The target was nucleoside-diphosphate kinase from Pseudomonas.

Target sequence: MSRNRTFILVKPDAVHRGLVGNIVSRFESCGFKFVAMKMIQMTDDIFYGLYPSIKGKVFHDQFYALMNSGPSVALVLEGHQAVKSAFDISGPSRSPELDTTNSIRKSFALWTGADVIHRADSVEDANAQIELVFTPQELFSYYKLGEEFTSQEAWDAYGSRWS

Starting binder sequence: GNEFDDLFRELKKNKKFRDLFDEIMALADEYWEKEEKGEDKNPELDKKLRKQMDKLKKFIRSFAKNRGFKNDKAAQLAFQFFADLPYRG

Predicted structure:
């Protein structure tokens, strides 16, 4: 039960800035297993599914226009407590401070209003957001070296592949 | 380089930008605190937030134009980089 999946969206501001590779690399370097990845153009169904509370808010028009201003890159990541880990690695959206963590937002966000990524806040949200954006055929099941093994288990699996 | 990154490096140093940004963030904190508590809408807070956000967008647009960006591009830059200012979810 400690392994789960989370949803990440690289927002259009990050795509315009050419940061997709940098952000993807950060998650890969932290040991996440990639289950799905695709570039999308935002739709109303996805927008309001990701941000249901935005309707009627003073910020709606600005945020809607941002998210429709260009493509995003959607990711599904798997790992030990992936929702919490991806949340922590993403960093705070408010005042991404320079001195507290080596987060994605600390490295790449300009300030609060340009925070480069969306990440699920909970396992329940992650599951809903994955279903919203991806079909089952777009999610992949495979073995990533070392994803669940100790040193001995990793050696056993790795050695059986070599002649 | 990236024209956006250069613009934002200069914006971060500008006192008028910082003062207006800090004011908007304080108003946004009040807005979201009231939303979280389920309080009635405050039309004056909404109006002031819209006014100050428009003022910030105009400032960025003008700042970009002074650095050689054409009108449509300056407007796009002002909007695109600050459009989700101060969302919490």
């Amino acid at each position: 039960m400690s392994r789960n999946r989370t949803f990440i969206l690289v927002k259009p501001d990050a795509v315009h800035r050419g940061l997709v590779g940098n952000i993807v690399s950060r998650f890969e370097s932290c040991g996440f297993k990639f289950v799905a990845m695709k570039m999308i153009q935002m739709t109303d169904d996805i927008f309001y599914g990701l941000y249901p509370s935005i309707k009627g808010k003073v910020f709606h028009d600005q945020f809607y226009a941002l998210m429709n201003s260009g493509p995003s890159v959607a990711l599904v990541l798997e790992g030990h407590q992936a929702v919490k880990s991806a949340f922590d690695i993403s960093g705070p959206s408010r005042s991404p401070e320079l001195d507290t963590t080596n987060s994605i937002r600390k490295s790449f966000a300009l300030w609060t209003g340009a925070d480069v990524i969306h990440r699920a806040d909970s396992v329940e949200d992650a599951n809903a957001q994955i279903e919203l954006v991806f079909t089952p055929q777009e999610l992949f099941s495979y073995y990533k070296l070392g994803e669940e093994f100790t040193s001995q288990e990793a050696w056993d699996a790795y050695g059986s592949r070599w002649s | 380089g990236n024209e956006f990154d250069d613009l934002f490096r200069e914006l971060k140093k500008n006192k008028k930008f910082r003062d207006l940004f800090d004011e908007i963030m304080a108003l946004a904190d009040e807005y979201w605190e009231k939303e979280e508590k389920g309080e009635d809408k405050n039309p004056e807070l909404d109006k002031k937030l819209r006014k100050q956000m428009d003022k910030l967008k105009k400032f960025i647009r003008s700042f970009a134009k002074n650095r050689g960006f054409k009108n449509d591009k300056a407007a796009q830059l002002a909007f695109q980089f600050f459009a989700d200012l101060p969302y919490r979810g």

Nothing here was measured; all structures and outcomes were computed predictions.

## Candidate 1

Phe17Leu, Asp29Glu, Leu49Ser and Leu85Phe were predicted to render the binder far less potent than the starting design, which remained the baseline. The original residues had touched target Trp111, Arg94, the Val58–Phe59 pair and Gly113, respectively. The candidate could not be placed reliably on the target, so no single mutation could be blamed.

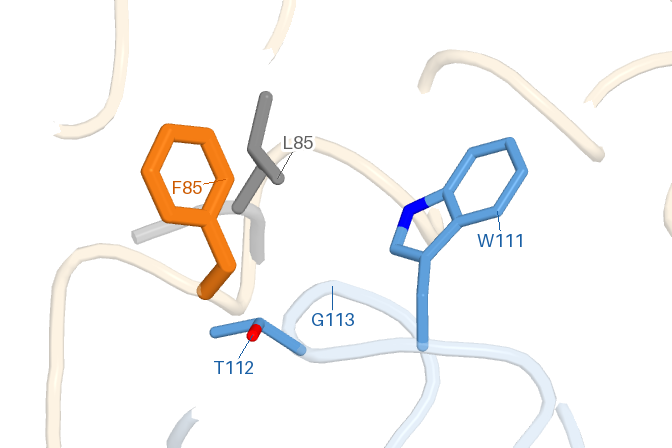
Leu85Phe near target Trp111, Thr112 and Gly113, with the old side chain gray, the new one orange and target residues blue. Each close-up shows one of several predicted models, with close polar atoms joined by dashes; the description keeps to bonds found in a majority of the models.

## Candidate 2

Following Tyr31Met and Phe79Tyr, modelled binding was much weaker. Binder Tyr31 had rested against target Lys57, Val58 and Phe59 and hydrogen-bonded to the Val58 backbone, while binder Phe79 had met target Gln62 and Ala65. Losing tyrosine's ring and hydroxyl may have mattered, but no dependable pose emerged to show it.

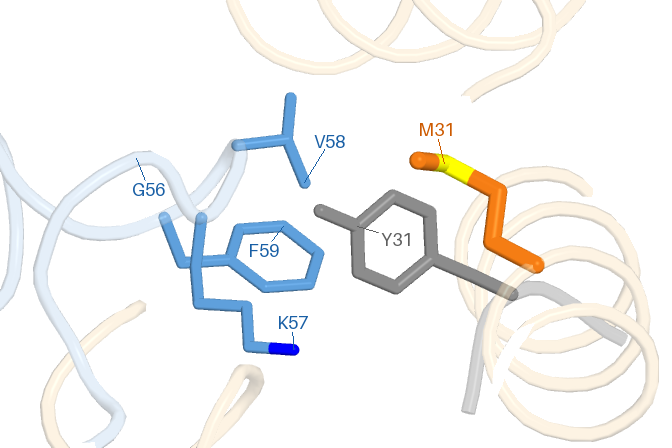
Tyr31Met beside target Lys57, Val58 and Phe59.

## Candidate 3

Phe21Met, Leu49Ile, Asp84Glu and Leu85Gln were a predicted improvement, and all four entered the baseline. Binder Met21 and Ile49 kept their predecessors' partners. Binder Glu84 preserved the salt bridge to target Lys11, although it lay near the like charges of Asp13 and Asp115.

Binder position 85 traded packing on target Gly113 for a hydrogen bond to Asp115. An amide can donate to a carboxylate, making this a plausible, though not isolated, source of the gain.

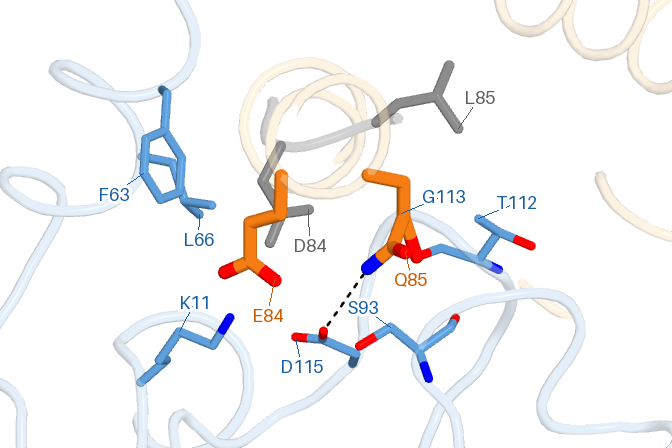
Asp84Glu and Leu85Gln among target Lys11, Phe63, Leu66, Gly113 and Asp115.

## Candidate 4

Trp32Ala and Phe79Tyr were expected to make the binder far less potent, and were dropped. Binder Trp32 had leaned on target Lys57 and Phe59, whereas binder Phe79 only grazed target Gln62. Removing the large indole was a natural suspect, but Phe79Tyr was also in candidate 2, and neither candidate gave a trustworthy pose.

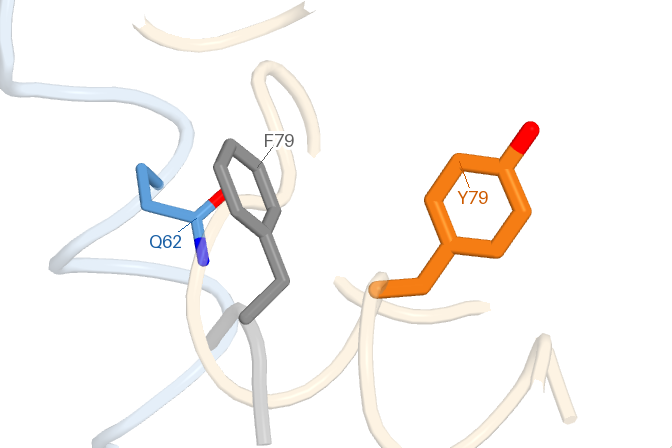
Phe79Tyr near target Gln62, with the variant laid onto the earlier design's pose.

## Candidate 5

After Tyr31Asp and Arg88Thr, the binder was predicted to bind much more weakly. Neither new residue held a steady contact, and the binder shifted. Its Arg88 had barely reached target Asp121, so the likelier cost was losing Tyr31's hold on the target's Lys57–Phe59 loop. The baseline stood.

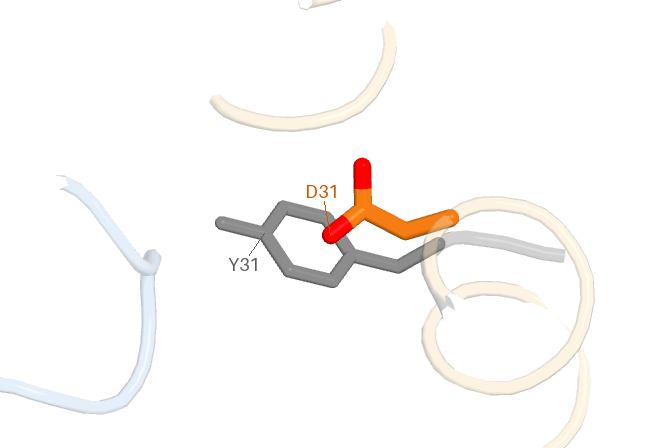
Tyr31Asp, with the old binder laid onto the new pose and no target residue close enough to draw.

## Candidate 6

Ile49Ala and Gln80Asn amounted to a large predicted impairment and were discarded. Binder position 49 kept target Val58 but lost Phe59, while position 80 made only glancing contact before and after. Alanine was probably too short to cover this hydrophobic patch.

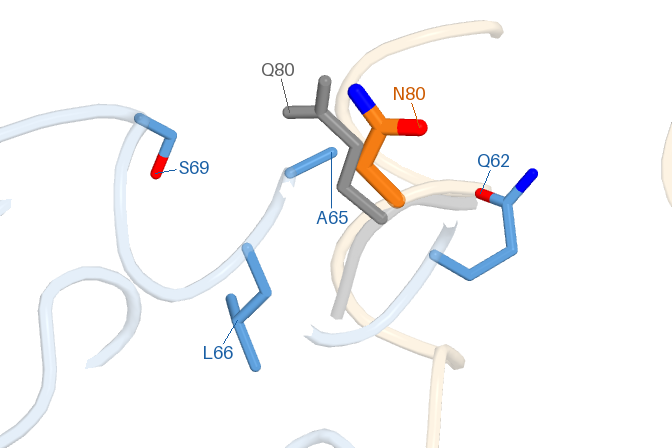
Gln80Asn near target Gln62, Ala65, Leu66 and Ser69.

## Candidate 7

Phe81Met and Tyr87Val left the binder about equally potent in the predictions, and were not kept. Binder position 81 went from brushing target Gly113 and Ala114 to packing against Asp13 and Ala114, while binder position 87 lost its faint touch on target Phe59. Neither ring seemed to contribute much in this pose.

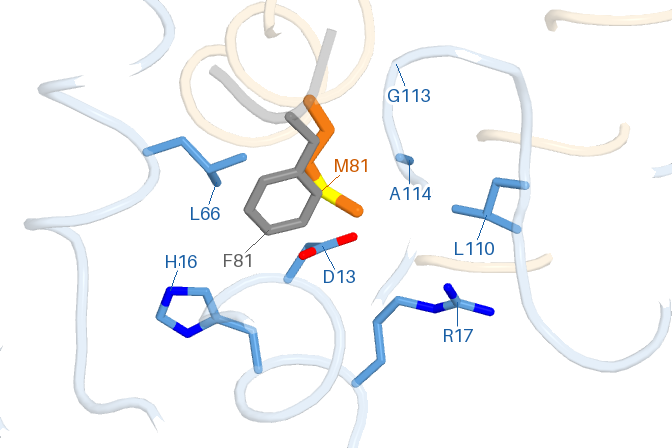
Phe81Met among target Asp13, His16, Arg17, Gly113 and Ala114.

## Candidate 8

Following Pro86Ala and Arg88Gln, computed binding was far stronger, and both joined the baseline. Binder Ala86 settled against target Phe59, which proline had barely reached, and binder Gln88 met target Ala114. The pose shifted, bringing binder Arg18, Phe81 and Phe82 onto target Trp111, Arg17 and Leu110, respectively.

Proline lacks the backbone hydrogen-bond donor that helices use, so alanine may have steadied the helix. Removing a positive charge near target Arg94 could also have helped.

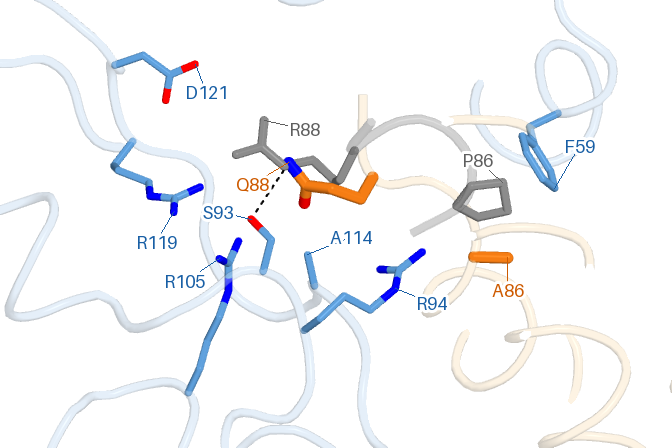
Arg88Gln and Pro86Ala with target Phe59, Arg94, Ala114 and Asp121.

## Candidate 9

Gln80Leu and Tyr87Ala brought a predicted improvement and were carried forward. Binder Leu80 packed along target Gln62, Ala65 and Leu66, a helix that glutamine had only skimmed. Binder Ala87 kept target Phe63 but gave up Phe59, Gln62 and Leu66. Elsewhere, binder Ala28, Trp32 and Ala83 gained contacts, suggesting that the pair allowed a snugger fit.

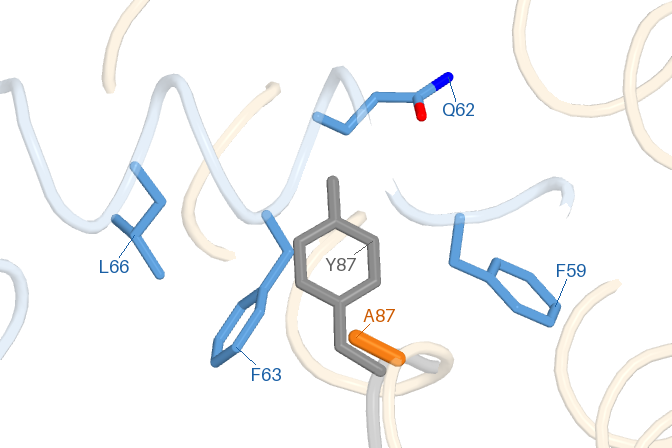
Tyr87Ala facing target Phe59, Gln62, Phe63 and Leu66.

## Candidate 10

Phe8Leu and Gln85Leu were predicted to leave the binder far less potent, so the baseline held. Binder Leu8 retained target Leu110 but lost Arg17. Binder Leu85 still touched target Trp111 and Gly113, but could not make glutamine's hydrogen bonds to Asp115 and the Gly113 backbone. Packing alone apparently did not replace them.

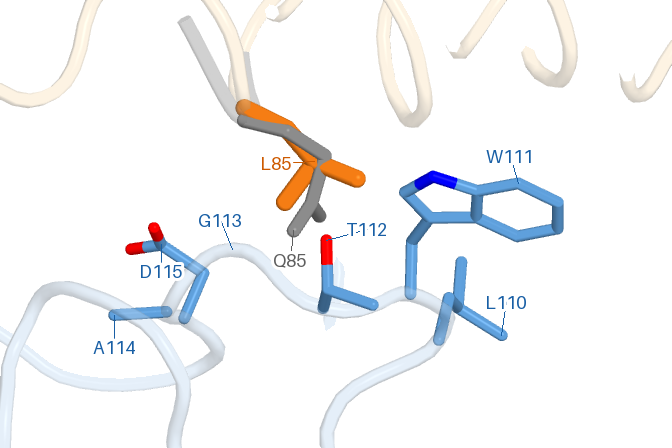
Gln85Leu beside target Trp111, Gly113 and Asp115.

## Candidate 11

With Ala28Leu and Phe82Tyr, modelled binding became much weaker, and neither was kept. Binder position 28 lost target Phe59 and barely reached Val58, while binder position 82 kept target Trp111 but lost Leu110. Binder Trp32 and Ile49 also lost contacts, as though the bulkier leucine had wedged the surfaces apart.

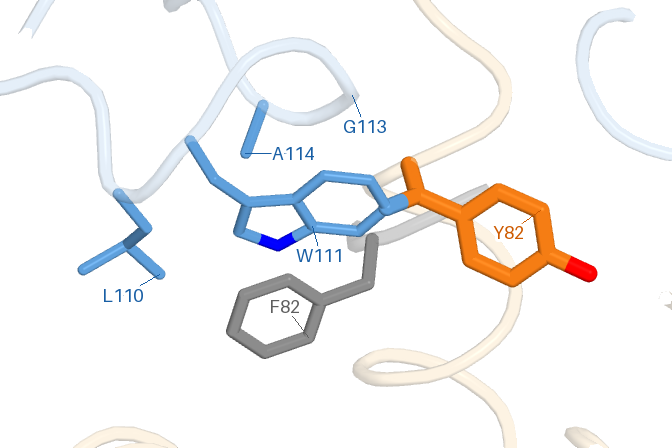
Phe82Tyr near target Leu110, Trp111, Gly113 and Ala114.

## Candidate 12

Glu35Asp and Phe81His were a large computed impairment and were set aside. Binder Asp35 preserved the salt bridge to target Lys57, which pointed suspicion at position 81. By now, unlike in candidate 7, binder Phe81 was nestled among target Asp13, His16, Arg17, Leu66 and Leu110. Histidine touched only Asp13 and Ala114, and its new hydrogen bond to Asp13 seemingly did not repay the lost packing.

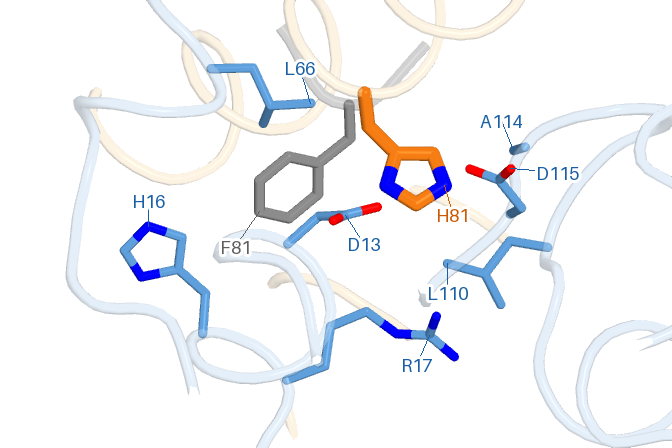
Phe81His among target Asp13, His16, Arg17, Leu66, Leu110 and Ala114.

## Candidate 13

Asp29Arg and Glu84Leu were expected to render the binder much less potent, and were rejected. Each removed a salt bridge: binder Arg29 lost target Arg94, whose charge it now shared, and binder Leu84 lost target Lys11 while still touching Phe63, Leu66 and Asp115. Either charge pair, or both, probably mattered.

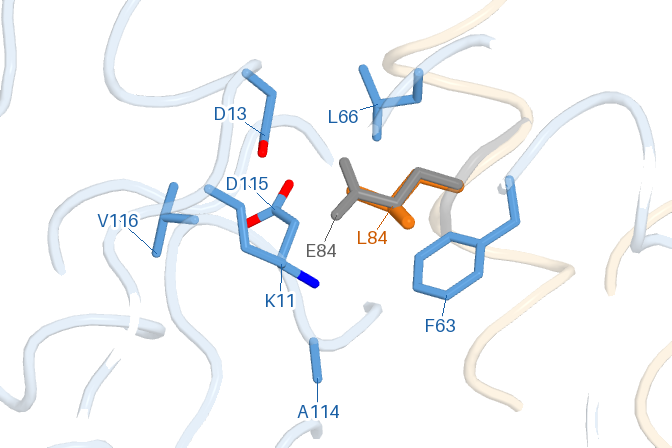
Glu84Leu near target Lys11, Phe63, Leu66 and Asp115.

## Candidate 14

Following Arg18Tyr and Phe82Tyr, predicted binding was weaker, and the baseline stayed. Binder position 18 still lay against target Trp111, and position 82 against target Leu110 and Trp111. The contacts did not explain the decline.

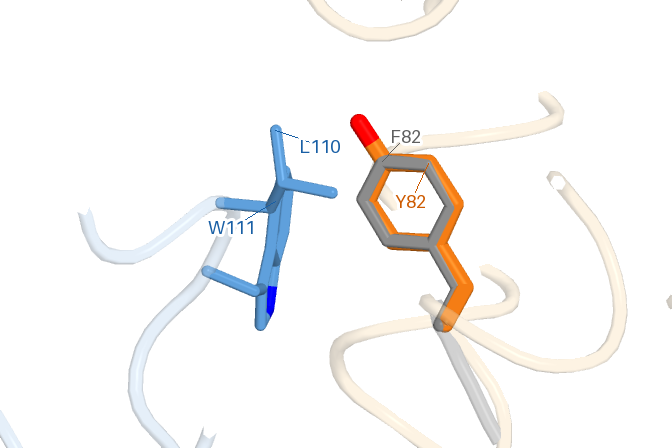
Phe82Tyr beside target Leu110 and Trp111.

## Candidate 15

Phe17Tyr, Arg50Ile, Phe81Leu and Glu84Ala gave a large predicted impairment, and none was retained. Binder position 17 stayed marginal, and Ile50 kept target Val58. The likelier costs were binder Leu81 losing target His16, Arg17 and Leu110, and binder Ala84 losing the salt bridge to target Lys11. Binder Arg18 and Met21 also slipped off target Trp111.

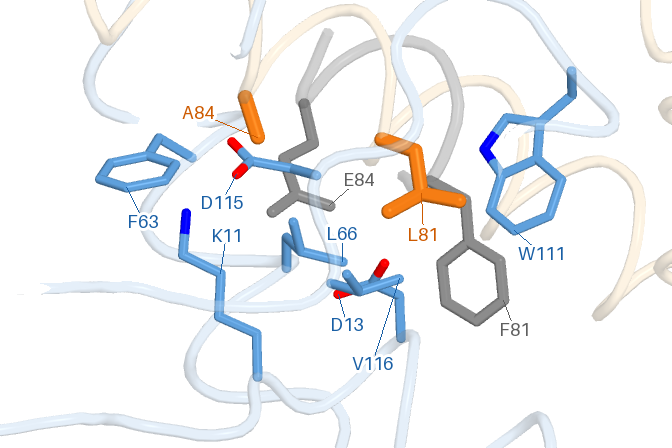
Phe81Leu and Glu84Ala with target Lys11, Asp13, Phe63 and Leu66.

## Candidate 16

Ala28Val and Gln85Leu were modelled as making the binder far less potent, and were dropped. Binder Val28 still touched target Phe59, but binder Leu85 met only target Thr112, without the hydrogen bonds to Gly113 and Asp115. The echo of candidate 10 strengthened the case for glutamine, although Gln85Leu was never tried alone.

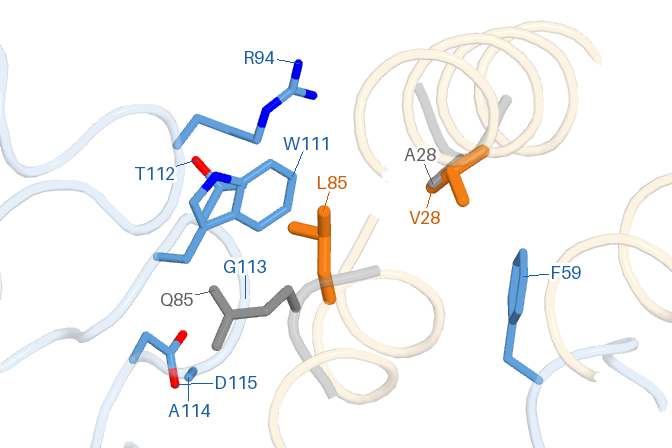
Gln85Leu and Ala28Val with target Phe59, Thr112, Gly113 and Asp115.

## The resulting design

Candidate 9 was the best overall, with a confidently modelled interface and far better predicted binding than the start. It carried Phe21Met, Leu49Ile, Gln80Leu, Asp84Glu, Leu85Gln, Pro86Ala, Tyr87Ala and Arg88Gln.

Final binder sequence: GNEFDDLFRELKKNKKFRDLMDEIMALADEYWEKEEKGEDKNPELDKKIRKQMDKLKKFIRSFAKNRGFKNDKAAQLAFLFFAEQAAQG

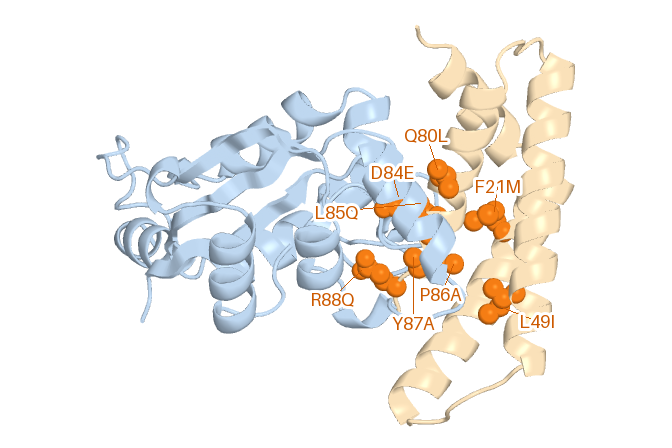
The whole final complex, with the target pale blue, the binder pale orange and side chains that differ from the start as orange spheres.

## What the predictions favored

Because mutations always came in groups, each preference was an inference. Around the target's Lys57–Phe59 loop, the predictions favored aromatic residues at binder positions 31 and 32, a sizeable hydrophobic side chain at 49, and small alanines at 28 and 86. Along the target's Gln62–Leu66 stretch, they favored leucine at binder position 80 paired with alanine at 87.

They also favored phenylalanines at binder positions 8, 81 and 82, which together covered target Arg17, Leu110 and Trp111. The preferred polar residues had matching partners: binder Asp29 and Glu84 for target Arg94 and Lys11, binder Gln85 for target Gly113 and Asp115, and the neutral binder Gln88 beside target Arg94.

The changes to avoid in the binder were removing those acids or the hydrogen bonds at 85, trimming 31, 32 or 49, enlarging 28, restoring proline at 86, and putting more polar rings at 79, 81 or 82.